# Mutations in a nanobody directed at a bacterial DUF5615 family PIN-like protein

The starting design is a 126-residue nanobody (VHH) that sits against a helical surface of its target, a bacterial DUF5615 family PIN-like protein. All structures and changes in binding described here are computed, not measured.

Target sequence: MRFLVDEQLPPALARYLSLAGHDAQHVSDIGLARAADSVVWREAMRIGAILVSKDEDFVSLVPSSQGQGRLIWMRTGNASRAAIIQTFEAALPQLLEALASGESIIEVNDGQSSS

Starting nanobody: EVQLVESGGGLVQPGGSLRLSCAASGRSINEYILAWYRQAPGKGRELVAGIAFIGFGHYADSVKGRFTISRDNAKNTLYLQMNSLRPEDTAVYYCAALDLFDDRPVFGGAADWDYWGQGTLVTVSS

A model of the two together, with the target as the first chain:
Amino acid sequence: MRFLVDEQLPPALARYLSLAGHDAQHVSDIGLARAADSVVWREAMRIGAILVSKDEDFVSLVPSSQGQGRLIWMRTGNASRAAIIQTFEAALPQLLEALASGESIIEVNDGQSSS
Amino acid sequence: EVQLVESGGGLVQPGGSLRLSCAASGRSINEYILAWYRQAPGKGRELVAGIAFIGFGHYADSVKGRFTISRDNAKNTLYLQMNSLRPEDTAVYYCAALDLFDDRPVFGGAADWDYWGQGTLVTVSS
């Protein structure tokens, strides 16, 4: 699959996805490190990438994309880079299964049930 | 800031086994995504196996079922167990580390990995 990792997430997450056999870039890899959300979203759709972001604002853009836009929404809070990657690594099998089944928004939490 | 030194290479017959080690110093391997790459004569480096935090490995198709990557955090060492070796596995094997705490943008190619070892030669020949 192809992924585009947003600025607020670590570039190392894109490297992890590449290690796992996917086509992954961070926005800094393609010159979009300080781009507006609309530019990032349009680029993700243009290249057929699933956007990975902490930013809730992208959630509202998915319905208007009419099936072109797909989002992994990272709700890990204020976590370290290592914790973000660990959370993503633990979730990856389920993420890939949900994407293959046609899910357009997949929410990732810290992996613990919460109150 | 981490130095990586590979060992365990050598000459082995087809079907044999070797275990490669990558000893790290300077910083804990817990701070890195780790991988083994190999380079056959006249070819580019190719990914063999990688490992992050949860400890299950990711493998190139050509080595799945034969090679196992692992890490020993107490010894600060990355391993590659190579079984059922074939002549096409002949290469210089490198360990590589990606710094989880380095924010700098990385532009394409081999520059994706921050640190590399010097390599250890594996020759599979009768």

Numbering runs sequentially along each chain, with no antibody scheme, and residues belong to the nanobody unless marked as the target's.

In CDR2, F53 and I54 form backbone hydrogen bonds to target E89. F53 also rests on target A82, I85 and Q86, and I54 on target E89 and A90. A52, F56 and H58 meet target Y16, E89 and A20, respectively. In CDR3, L98 lies against target A12 and R15, L100 touches target A82, and D103 forms a salt bridge with target R81. W113 and framework residue L47 both cover target L19.

Each variant is made from the parent, the best design up to that point.

1. Benchmarked against the starting design, I54L ranks lower for predicted binding and is dropped. Leucine keeps the size of isoleucine but branches farther from the backbone, which may alter the fit against target E89 and A90. The variant cannot be placed reliably on the target, so the cause is uncertain.

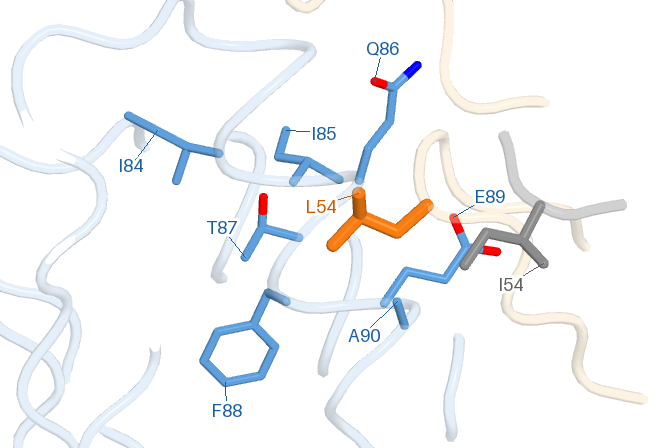
I54L laid onto the parent's pose beside target residues I84 to A90, with the old side chain gray, the new one orange and target residues blue. Each close-up shows one of several predicted models, with close polar atoms joined by dashes; the discussion ignores those that don't recur across predictions.

2. The expected effect of A35K on affinity is beneficial, and this variant becomes the parent. In CDR1, A35 only grazes target L19, and lysine makes no lasting target contact. Elsewhere, F101 gains contact with target R81 while W113 leaves target L19. The benefit may therefore be indirect, arising from an adjustment of CDR3.

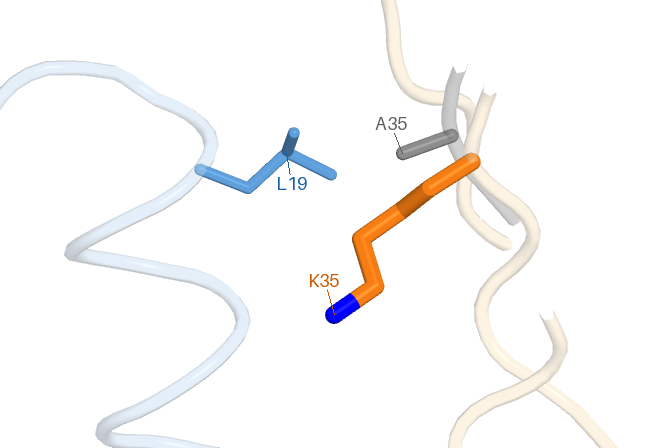
A35K near target L19.

3. The I51F variant, modelled with the target, is seemingly a much weaker binder and is discarded. I51 in CDR2 has only marginal contact with target L19, and no dependable pose emerges with phenylalanine. The larger ring may disturb the nanobody's own packing beneath the loop.

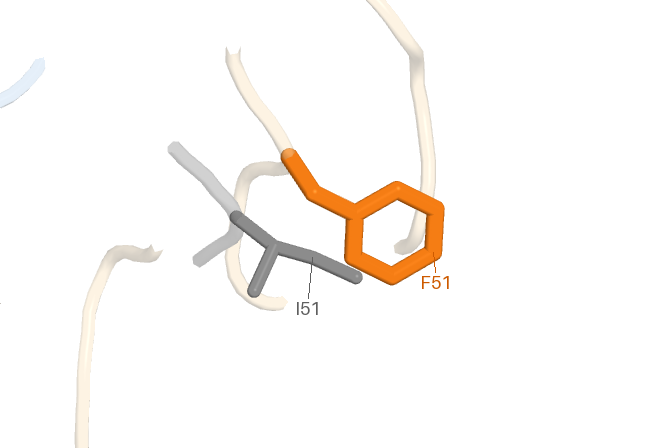
I51F, with no target residue close enough to be drawn.

4. G50W/D103L/V106E ranks about level with the parent for predicted binding and is not kept. Where G50 in CDR2 scarcely reaches target L19, tryptophan covers target Y16, L19 and A20. In CDR3, L103 retains contact with target P11 but loses the salt bridge to target R81. E106 gives up valine's contact with target R15 and its backbone hydrogen bond to target D29. The pose shifts, bringing I33 onto target L19 in place of L47 and H58. Gains and losses may cancel, but the mutations cannot be judged separately.

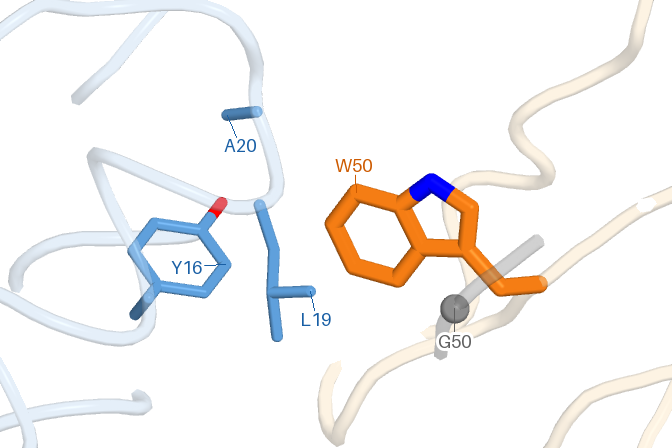
G50W with target Y16, L19 and A20.

5. The predicted effect of I54R on affinity is strongly detrimental, and the parent stands. Isoleucine lies against target Q86, E89 and A90, whereas the arginine variant has no reliable pose. Although arginine could in principle pair with target E89, a long, charged side chain probably fits this patch poorly.

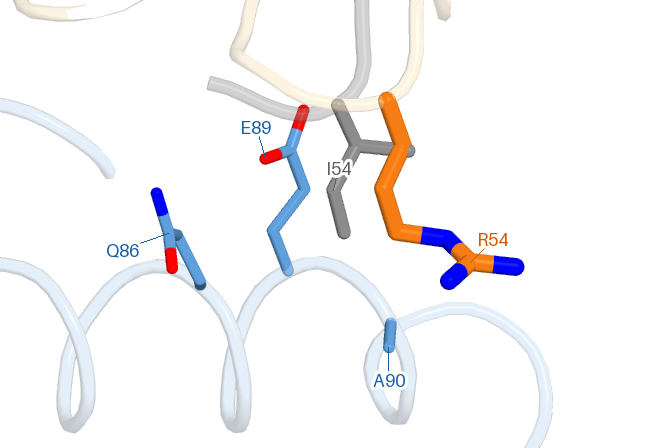
I54R with target Q86, E89 and A90.

6. In the model, P105Y appears to bind far more weakly and is rejected. P105 in CDR3 only brushes target R15, S28 and D29, and the tyrosine variant cannot be positioned with confidence. Proline restricts the backbone, so it may matter more for loop shape than for direct contact.

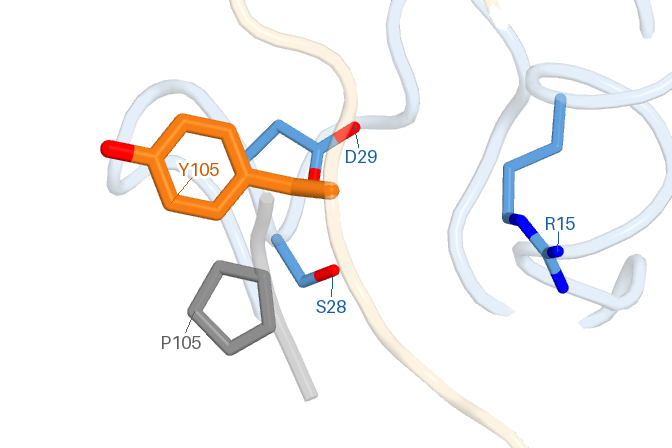
P105Y with target R15, S28 and D29.

7. Compared with the parent, D103K ranks far lower for predicted binding and is dropped. Aspartate touches target P11 and pairs with target R81, while the lysine variant yields no trustworthy pose. Variant 4 loses the same salt bridge without a net penalty, which suggests that placing a positive charge beside target R81 costs more than removing the negative one, although other mutations may compensate in that variant.

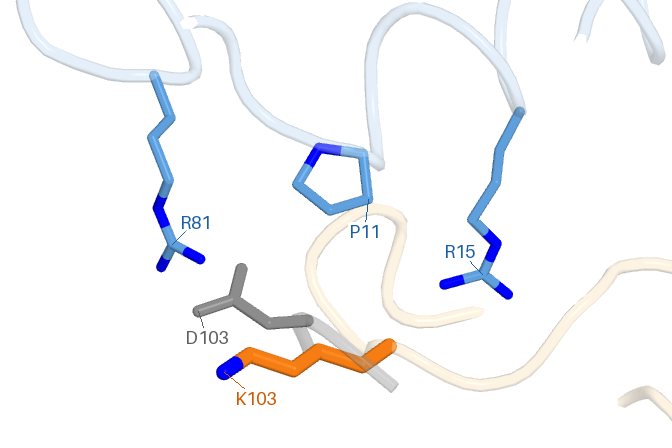
D103K with target P11, R15 and R81.

8. The computed effect of H58E on affinity is highly unfavorable, so the parent is retained. Histidine rests on target L19 and A20, and no clear pose is found with glutamate. A carboxylate is costly to strip of water and probably suits these nonpolar residues badly.

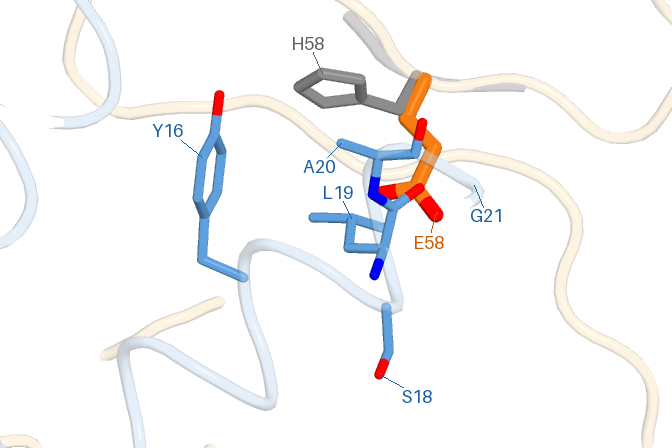
H58E laid onto the parent's pose near target Y16, L19 and A20.

9. Modelled with the target, F53N looks a much weaker binder and is set aside. F53 lies on target I85 and Q86, with its backbone bonded to target E89. The variant's placement is unresolved, but a small polar amide is unlikely to replace the ring's broad hydrophobic surface.

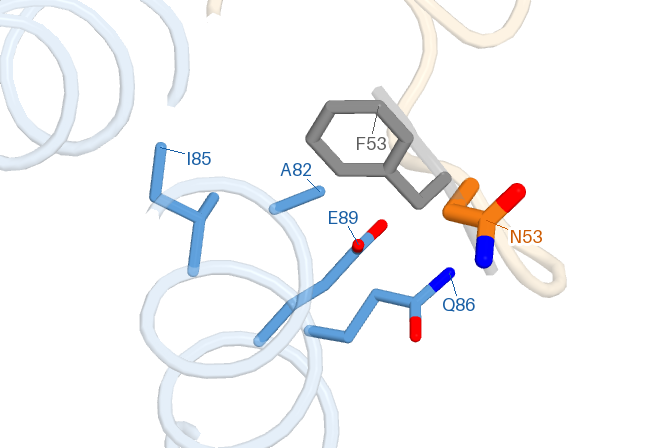
F53N laid onto the parent's pose near target A82, I85, Q86 and E89.

10. K35A/G57P/H58Y ranks far below the parent for predicted binding and is discarded. Of the original residues, only H58 steadily contacts the target, at target L19 and A20, and the variant has no reliable pose. Proline may strain CDR2, or tyrosine may crowd the patch. K35A also reverses the earlier gain, so no single mutation can be blamed.

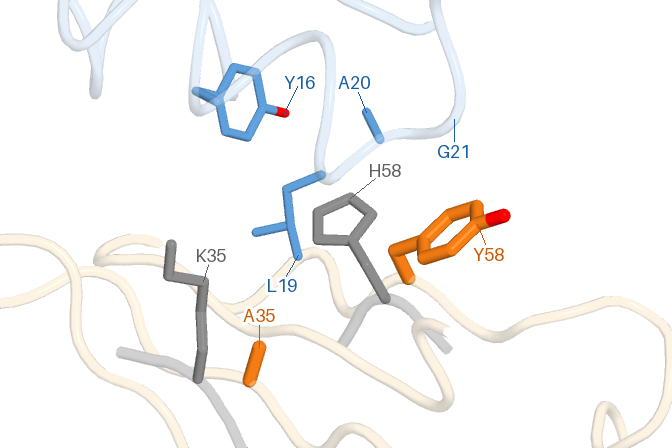
H58Y and K35A with target Y16, L19, A20 and G21.

11. Little effect on affinity is expected from G50D/I54T/D102N, and the parent is unchanged. D50 loses glycine's faint touch on target L19, and T54 loses isoleucine's contacts with target Q86, E89 and A90. In CDR3, N102 forms a backbone hydrogen bond to target R15, whereas D102 only skims target P11. The pose shifts: L98 replaces A52 on target Y16, and L100 replaces F53 on target I85. CDR3 thus seems to make up for what CDR2 loses.

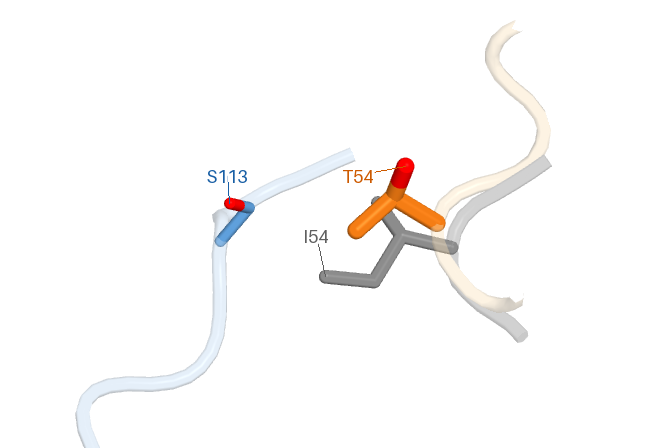
I54T, with the parent laid onto the variant's pose, near target S113.

12. F53K/I54M/P105G is modelled as a far weaker binder and is rejected. It replaces both CDR2 residues that grip the target helix from I85 to A90, as well as the CDR3 proline, and gives no dependable pose. Loss of the ring and a looser loop would agree with variants 9 and 6, but the contributions are not isolated.

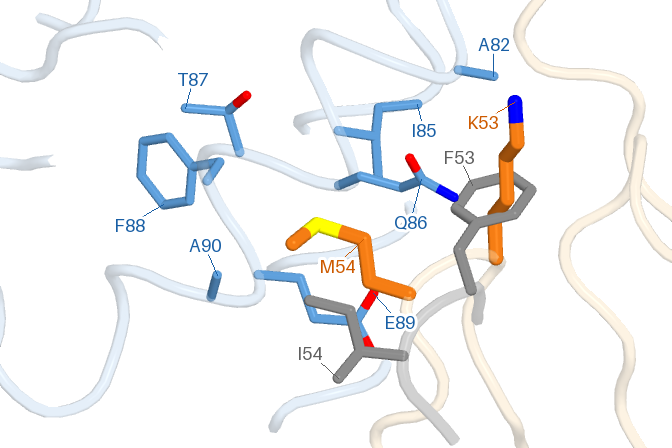
F53K and I54M laid onto the parent's pose near target A82, I85, Q86, E89 and A90.

13. Benchmarked against the current parent, I54L ranks higher for predicted binding and is carried forward. Leucine keeps the backbone hydrogen bond to target E89 and the packing on target E89 and A90, but no longer touches target Q86. These contacts do not explain the gain. The same mutation is unfavorable in variant 1, which differs only in lacking K35, so its effect appears to depend on the background.

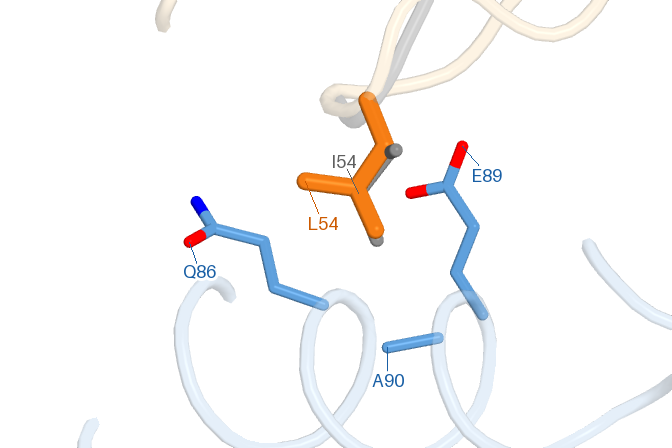
I54L with target Q86, E89 and A90.

14. The expected effect of A52P/L54F/P105A on affinity is strongly detrimental, and the parent stays. Residue 52 moves from target Y16 to target E89 and A90, while residue 54 leaves those two for target Q86. Residue 105 trades packing on target S28 for a slight touch on target D29. In the shifted pose, K35 gains a salt bridge to target E89, but L47 leaves target L19, and F53 loses both target I85 and its hydrogen bond to target E89. The new contacts apparently do not repay these losses.

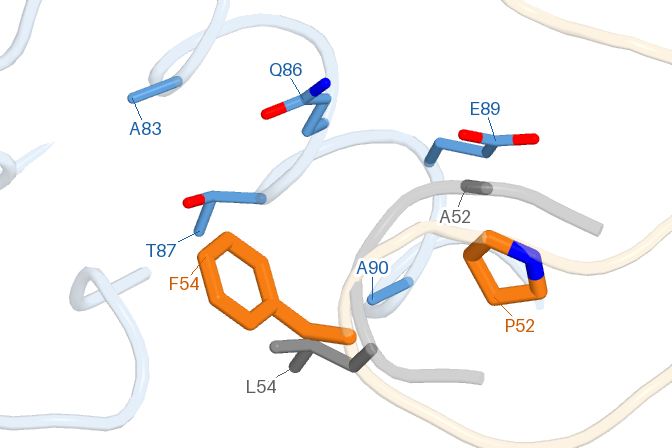
L54F and A52P, with the parent laid onto the variant's pose, near target Q86, E89 and A90.

15. The Y32F/K35A/D112M variant, modelled in the complex, is seemingly a stronger binder and becomes the parent. CDR1 positions 32 and 35 make no stable target contact before or after. Nor does D112 in CDR3, but M112 lies against target R15, plausibly along the nonpolar part of the arginine. W113 returns to target L19, A52 adds target E89 and L54 adds target Q86, while F107 leaves target D29. D112M offers the most direct explanation, though no variant tests it alone.

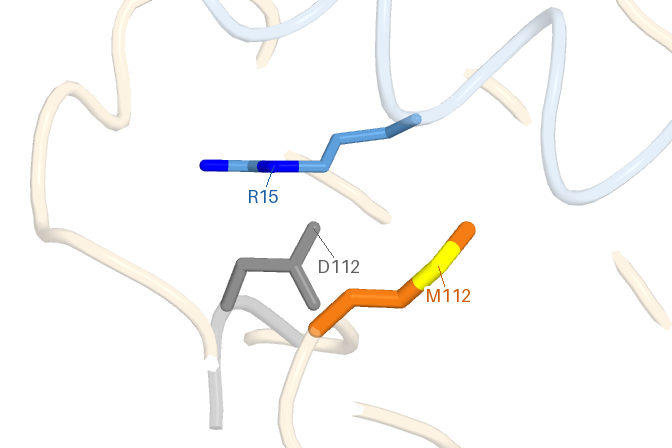
D112M with target R15.

Variant 15 is the best design overall and ranks far above the start for predicted binding. It carries Y32F/I54L/D112M, with position 35 back to alanine, and its interface is modelled with confidence.

Final nanobody: EVQLVESGGGLVQPGGSLRLSCAASGRSINEFILAWYRQAPGKGRELVAGIAFLGFGHYADSVKGRFTISRDNAKNTLYLQMNSLRPEDTAVYYCAALDLFDDRPVFGGAAMWDYWGQGTLVTVSS

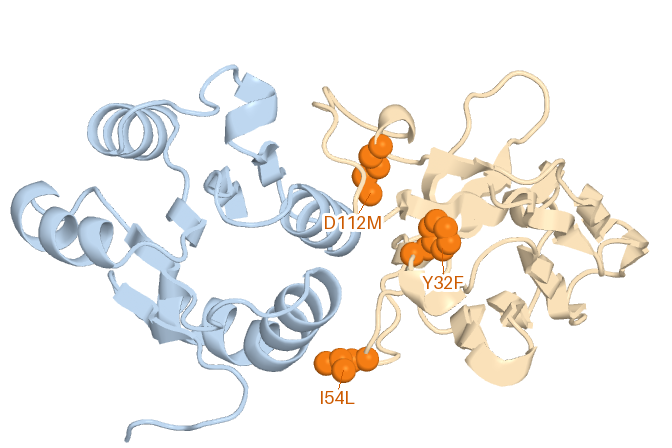
The whole final complex, with the target pale blue, the nanobody pale orange and the side chains that differ from the start as orange spheres.

The predictions favor a binder that covers three patches of this target. On the target helix from I85 to A90, they favor aromatic F53 and a medium-sized aliphatic residue at 54, leucine in the final background, with both backbones bonded to target E89. Around target Y16, L19 and A20, they favor nonpolar or ring-bearing side chains, supplied by I33, L47, A52, H58 and W113. Across the patch facing CDR3, they favor acidic D103 opposite target R81, proline at 105 beside target S28, and hydrophobic L98, V106 and M112 around target R15.

The changes predicted to be worth avoiding are a positive charge at 54 or 103, a negative charge at 58, a small polar residue at 53, and a bulky aromatic at 51 or 105. Combinations that shift the pose make new contacts, but at best leave predicted binding about the same.